How does a nanobody grip a surface where charged and greasy side chains lie side by side? This site on a bacterial PadR N-terminal domain-containing transcription regulator mixes arginines and lysines, which are costly to pull out of water, with aromatic and aliphatic groups spread over helices, strands and loops.

Target sequence: MLPIERLQKSNTIENLWIYILALLKKRKIYAWEIPAVIEQELGFKPGKITPYRVLYRLEKVGFVKSEIKERRRIYQITEKGQKELKKAKKFYQVVIKWLEN

Starting nanobody: QVQLVESGGGSVQAGGSLRLSCAASGKISSLVDYGWFRQAPGKEREGVAALLIRDGFTYYADSVKGRFTVSLDNAKNTVYLQMNSLKPEDTALYYCAAVTEPGDGDFDENDFDYWGQGTQVTVSA

Predicted structure:
């Protein structure tokens, strides 16, 4: 695996919570839609069940919430989740500065 | 604790069907996921299908997609694996697995804490 490929994997597949929060900030999304939405809007294929593992953990800490609507589970970001997403964005800004001269 | 007991294994000719059952008992209200795994002679155990209870999402390995269906009967606390269009390559010991607190894996056997004893499926040409 080339170093750039490892970086991409670690920042997408293995760090999916950031992108799930970003997608949910735009709109509510049904659980069944999540893998397709990630692939369509972000351009990478998520893991087999990983998006649902991440959703479970995000809800447990209060960054997202869900309810049953039309017999399907739908997710939305919370205020706490939006604040956490802002922290992640600021962190990436810092990382970019480290790479600049 | 959670106990899982598989049943429904047997011998069948290629093209046939079998339905495996996994009866769950014990502290089952805390279960979040079920999985079906299989191990063929001389091979490593592999994931076949998963059911994420809360979201109702099902996953299937490419080798069985379109032929196998996982389902849950909440009233009986029993997970089923309907296996259609069986092939000799499906011959394996099939295991039911479950978990109360999922790990960081992506449908890996190490993500599951509770396992049944396995039920043999044999598919003859």

Every structure and change in binding here is a computer prediction, with nothing measured at the bench. Residues are numbered sequentially along each chain, not by an antibody scheme.

Q: What do Y59N in CDR2 and D106T in CDR3 do to the starting design?

A: Predicted affinity decreases sharply, and the model cannot place the binder reliably. Binder Tyr59 originally lies against target Lys48 and Ile49, while binder Asp106 hydrogen-bonds to the target backbone from Lys48 to Thr50. Losing either the ring or the carboxylate could be responsible. The start remains the running best.

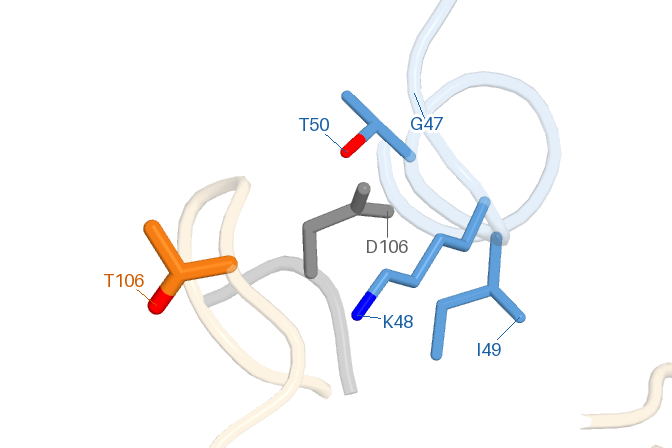
D106T laid onto the earlier pose, with the old side chain gray, the new one orange, and target Gly47, Lys48, Ile49 and Thr50 blue. Here and below, any dashes link polar atoms that lie close in one sampled model; a bond that most other predictions lack is treated as absent in the text.

Q: How do R54W and D55M in CDR2 fare?

A: This design is predicted to bind far worse, with no trustworthy pose, and is dropped. It removes salt bridges from binder Arg54 to target Glu59 and from binder Asp55 to target Arg73, but neither mutation can be blamed individually.

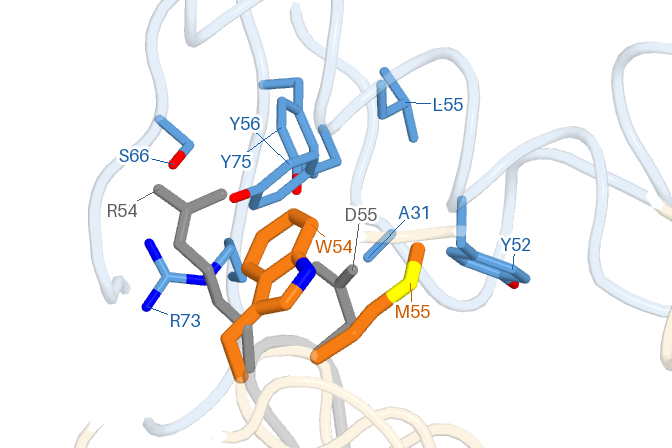
R54W and D55M laid onto the earlier pose, near target Tyr52, Tyr56 and Arg73.

Q: What about D33E in CDR1, together with D55M and the CDR3 mutations V99F and D113A?

A: By the model, it is far less likely to bind, and its placement is uncertain. In the running best, binder Asp33 pairs with target Arg53 and binder Asp55 with target Arg73; the other two positions make no lasting contact. Methionine cannot keep the latter salt bridge, though any of the four mutations might contribute. None is kept.

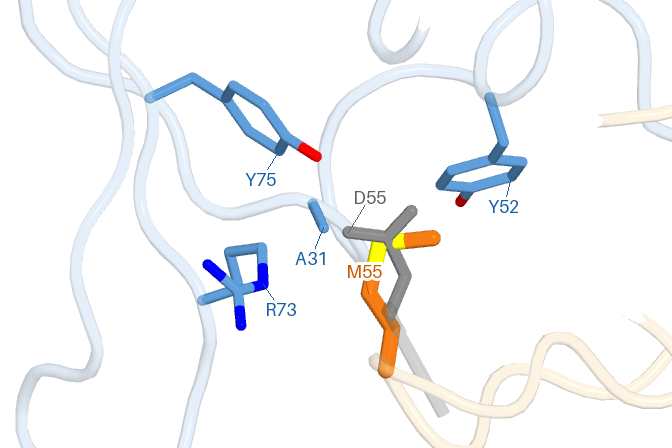
D55M laid onto the earlier pose, among target Ala31, Tyr52, Arg73 and Tyr75.

Q: What follows from F57D in CDR2 with E101S in CDR3?

A: A much weaker binder is expected, with no dependable pose, so both are discarded. Aspartate probably substitutes poorly for binder Phe57 against target Tyr52. Serine lacks the reach and charge with which binder Glu101 engages target Tyr56 and Lys60.

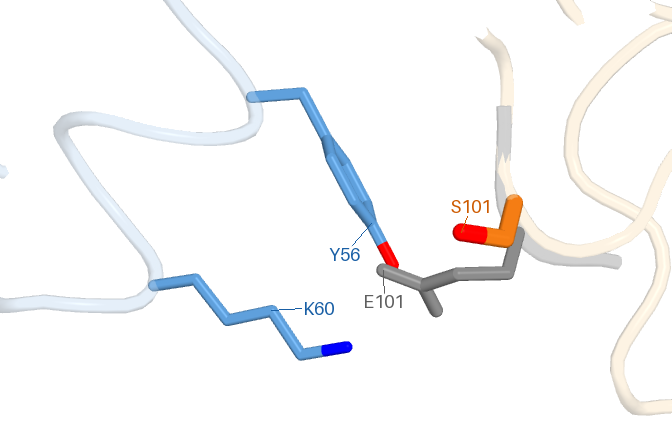
E101S laid onto the earlier pose, beside target Tyr56 and Lys60.

Q: What does D33E do alone?

A: Predicted affinity increases, making this the running best. The salt bridge to target Arg53 persists, and the longer side chain may let the binder settle differently. Binder Asp62 now pairs with target Lys48 and binder Phe57 reaches target Ala31, although some other CDR2 contacts lapse.

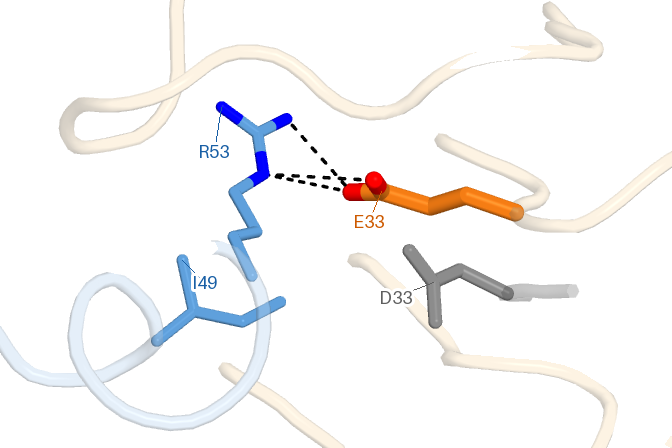
D33E with target Ile49 and Arg53.

Q: How does adding G56R in CDR2 and F112Y in CDR3 turn out?

A: Predicted binding is about the same, so the running best stands. Binder Arg56, like the glycine before it, finds no consistent partner. Binder Tyr112 turns a glancing contact with target Arg53 into a hydrogen bond, without evident net benefit.

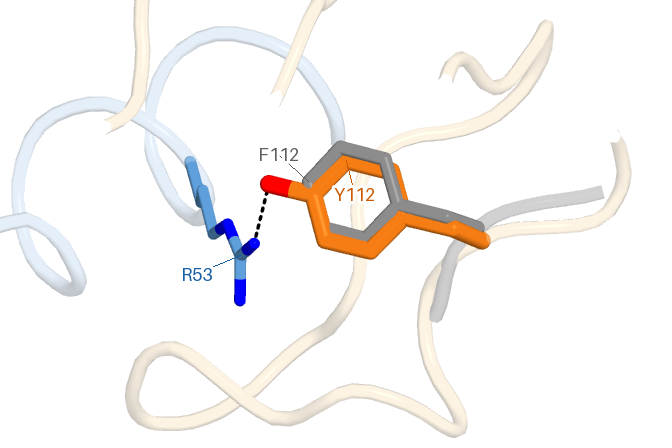
F112Y with target Arg53.

Q: What is the effect of D55G?

A: It is predicted to weaken binding, leaves the pose unresolved, and is set aside. Binder Asp55 rests against target Arg73 and pairs with its charge. Glycine offers no side chain in exchange and may also loosen CDR2.

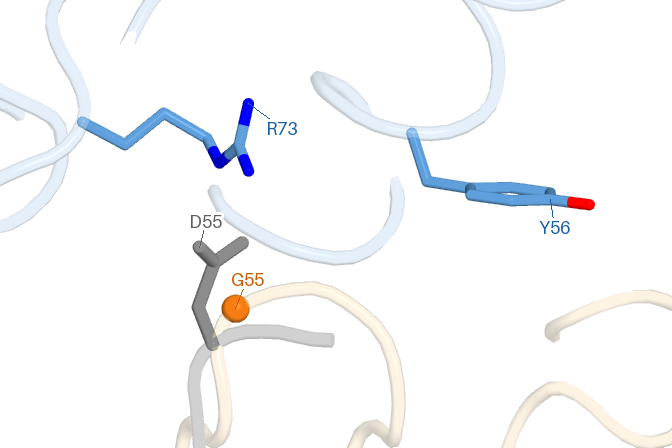
D55G near target Tyr56 and Arg73.

Q: What happens when R54Y, D55Q and G56R accompany F107W in CDR3?

A: The design is predicted to bind better, and all four carry forward. Binder Tyr54 lies against target Tyr56, Glu59 and Arg73, hydrogen-bonding to the last two and to Ser66. Binder Gln55 leaves target Arg73 for Tyr52 and Tyr56, bonding to the backbone of Tyr52. Binder Arg56 reaches target Ile68 and the Arg71 backbone, while binder Trp107 makes fuller contact with target Ile49. Packing and hydrogen bonds apparently outweigh the lost salt bridges, but the credit belongs to the set.

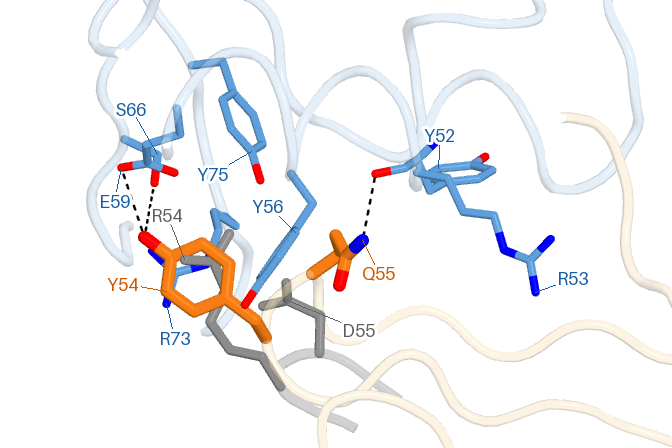
R54Y and D55Q among target Tyr52, Tyr56, Glu59, Ser66 and Arg73.

Q: How do F57I and F112Y compare with that design?

A: They are predicted to strengthen binding and join the running best. Where binder Phe57 meets only target Tyr52, Ile57 also touches target Ala31 and Trp32, suggesting that a branched side chain fits this hydrophobic patch. Binder Tyr112 only grazes target Arg53, though its contribution cannot be separated.

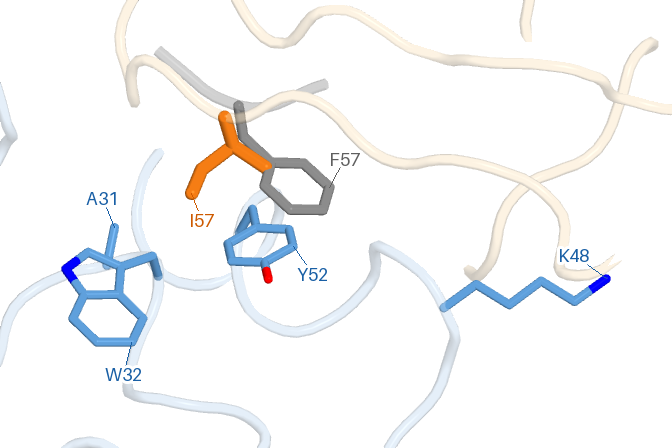
F57I beside target Ala31, Trp32 and Tyr52.

Q: What comes of Y54K with I57F?

A: Predicted affinity decreases greatly, and neither is retained. Binder Lys54 forms a salt bridge with target Glu59 but loses the tyrosine's contacts with target Tyr56 and Ser66. Binder Phe57 gives up target Ala31 and Trp32. The new charge pair seemingly cannot repay the lost packing.

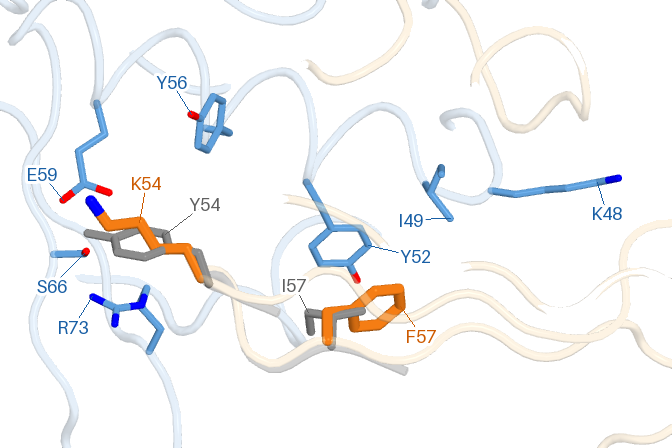
Y54K and I57F with target Tyr52, Tyr56, Glu59 and Arg73.

Q: How does G105R in CDR3 perform?

A: It is expected to be a weaker binder and is dropped. Binder residue 105 keeps its backbone hydrogen bond to target Arg53, so its own contacts do not explain the result. Some packing shifts elsewhere, and extra positive charge may be unwelcome by this basic helix.

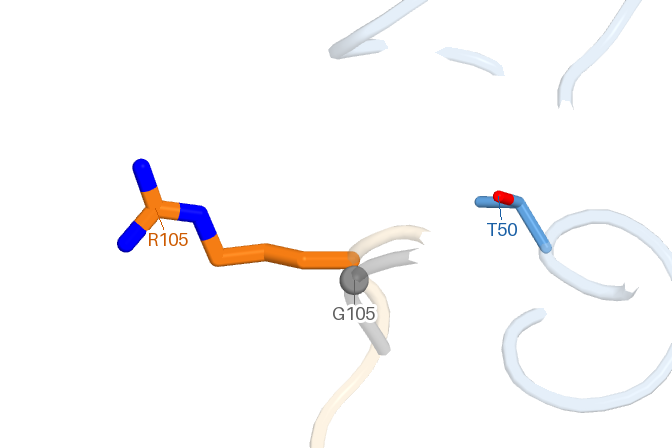
G105R near target Thr50.

Q: And R56Y in CDR2?

A: The model finds it less likely to bind, so binder Arg56 stays. Tyrosine still leans on target Ile68 but loses the hydrogen bond to the target Arg71 backbone, which plausibly depends on arginine's long, flexible donor.

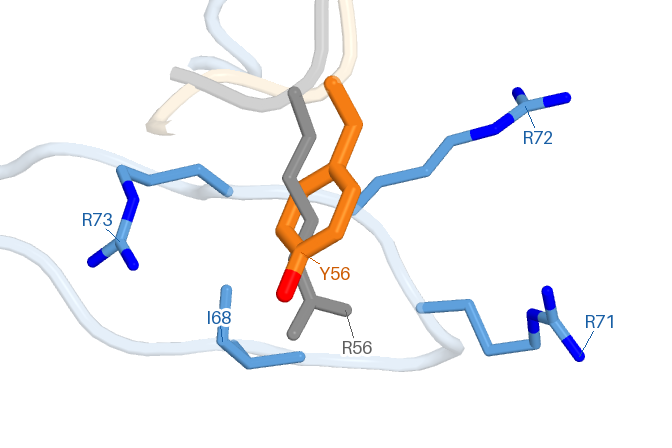
R56Y beside target Ile68, Arg71, Arg72 and Arg73.

Q: What does Y54W bring?

A: A stronger binder is expected, and it becomes the running best. Binder Trp54 keeps the packing against target Tyr56, Glu59 and Arg73 and a hydrogen bond to Glu59, while side-chain bonds to Ser66 and Arg73 disappear. The larger ring may cover this surface more fully. Binder Glu101 also regains its salt bridge with target Lys60. Tryptophan's earlier poor showing here may therefore reflect D55M or different surroundings.

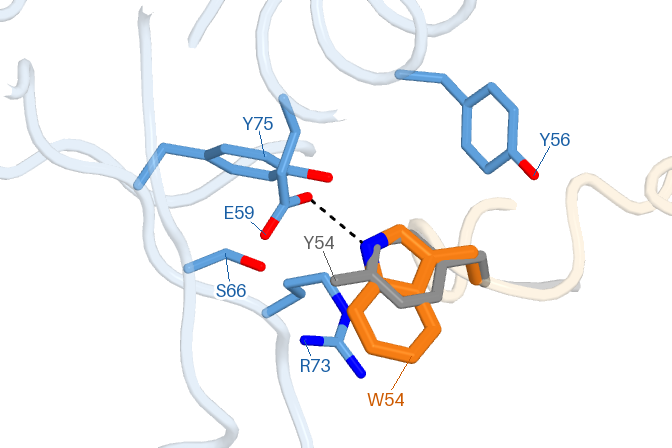
Y54W among target Tyr56, Glu59, Ser66 and Arg73.

Q: What does I57F do by itself?

A: This design is predicted to bind worse, so binder Ile57 remains. Phenylalanine contacts target Trp32 and Tyr52 but misses Ala31, and gains elsewhere do not compensate. Isolated this way, the mutation suggests that shape matters more than size at this patch.

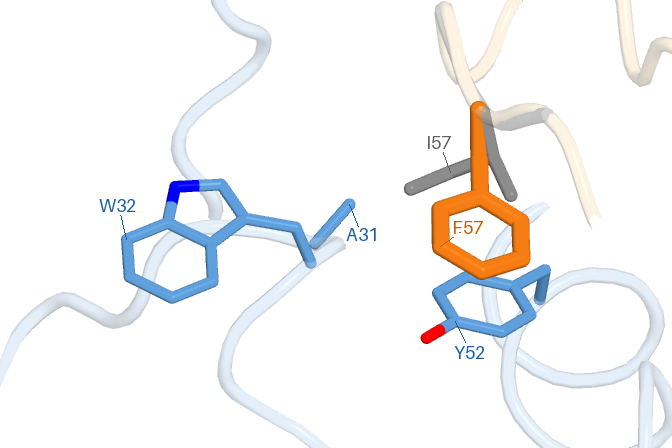
I57F with target Ala31, Trp32 and Tyr52.

Q: How does W54D fare?

A: It is predicted to weaken binding greatly and is discarded. Binder Asp54 retains only the backbone hydrogen bond to target Arg73. The ring's packing is gone, and a carboxylate probably repels target Glu59.

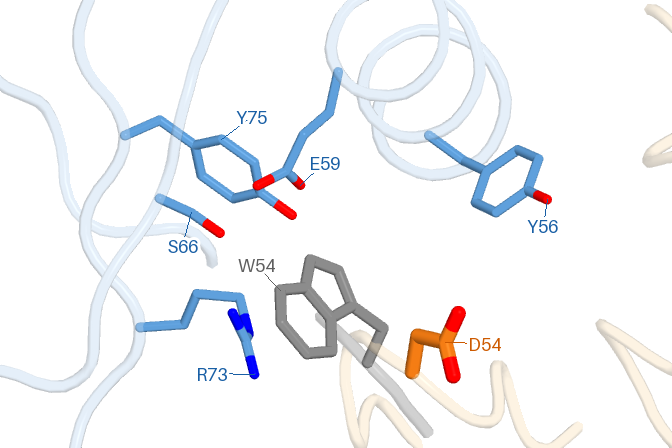
W54D near target Tyr56, Glu59 and Arg73.

Q: What results from P102D and G105Y in CDR3?

A: The design is predicted to bind far worse, with no reliable pose, and is not kept. In the running best, binder Pro102 rests on target Arg53, which also hydrogen-bonds to the binder's Gly105 backbone. Proline and glycine both shape loops, so replacing either might distort CDR3.

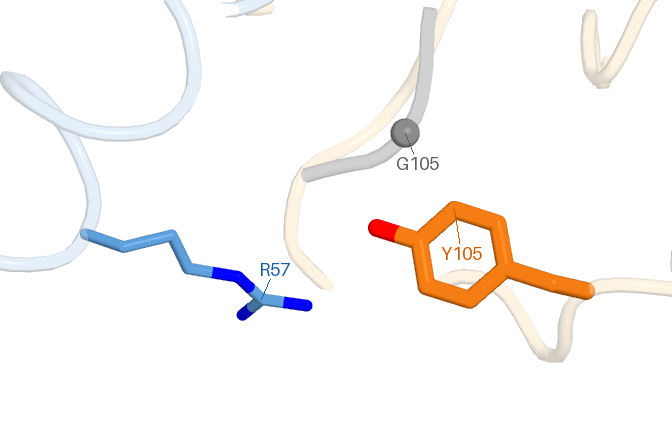
G105Y laid onto the earlier pose, beside target Arg57.

The best design overall emerges from the Y54W step. It carries D33E, R54W, D55Q, G56R, F57I, F107W and F112Y, has a confidently modelled interface, and is predicted to bind far better than the start.

Final sequence: QVQLVESGGGSVQAGGSLRLSCAASGKISSLVEYGWFRQAPGKEREGVAALLIWQRITYYADSVKGRFTVSLDNAKNTVYLQMNSLKPEDTALYYCAAVTEPGDGDWDENDYDYWGQGTQVTVSA

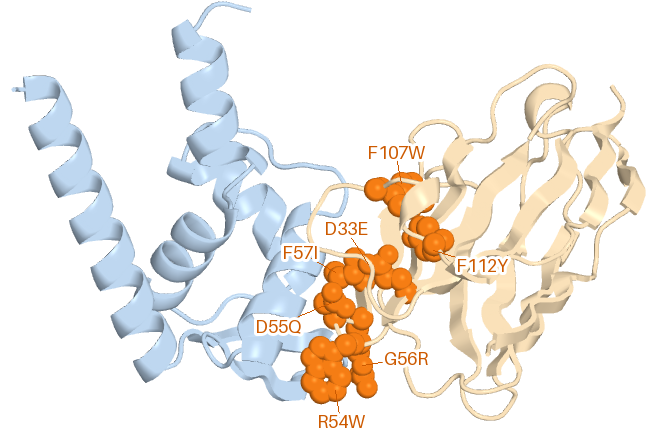
The final complex, with the target pale blue, the binder pale orange and side chains that differ from the start as orange spheres.

The predictions favor a CDR2 that combines close packing with hydrogen bonds. Binder position 54 suits a large aromatic that can donate to target Glu59, and position 57 a branched hydrophobe against target Ala31, Trp32 and Tyr52. Between them, binder Gln55 and Arg56 supply polar groups that reach the target backbone, although the glutamine is never tested alone.

Elsewhere, they favor a long acid at binder position 33, facing target Arg53. Binder Tyr59, Asp106 and Trp107 hold the target loop around Ile49, and binder Glu101 pairs with target Lys60, though these positions are probed only in combinations. The modelled results argue against glycine at binder position 55, an acid at 54, tyrosine at 56, phenylalanine at 57 and bulky replacements for Gly105. Even on this basic surface, an added negative charge is no predicted substitute for a side chain that fits.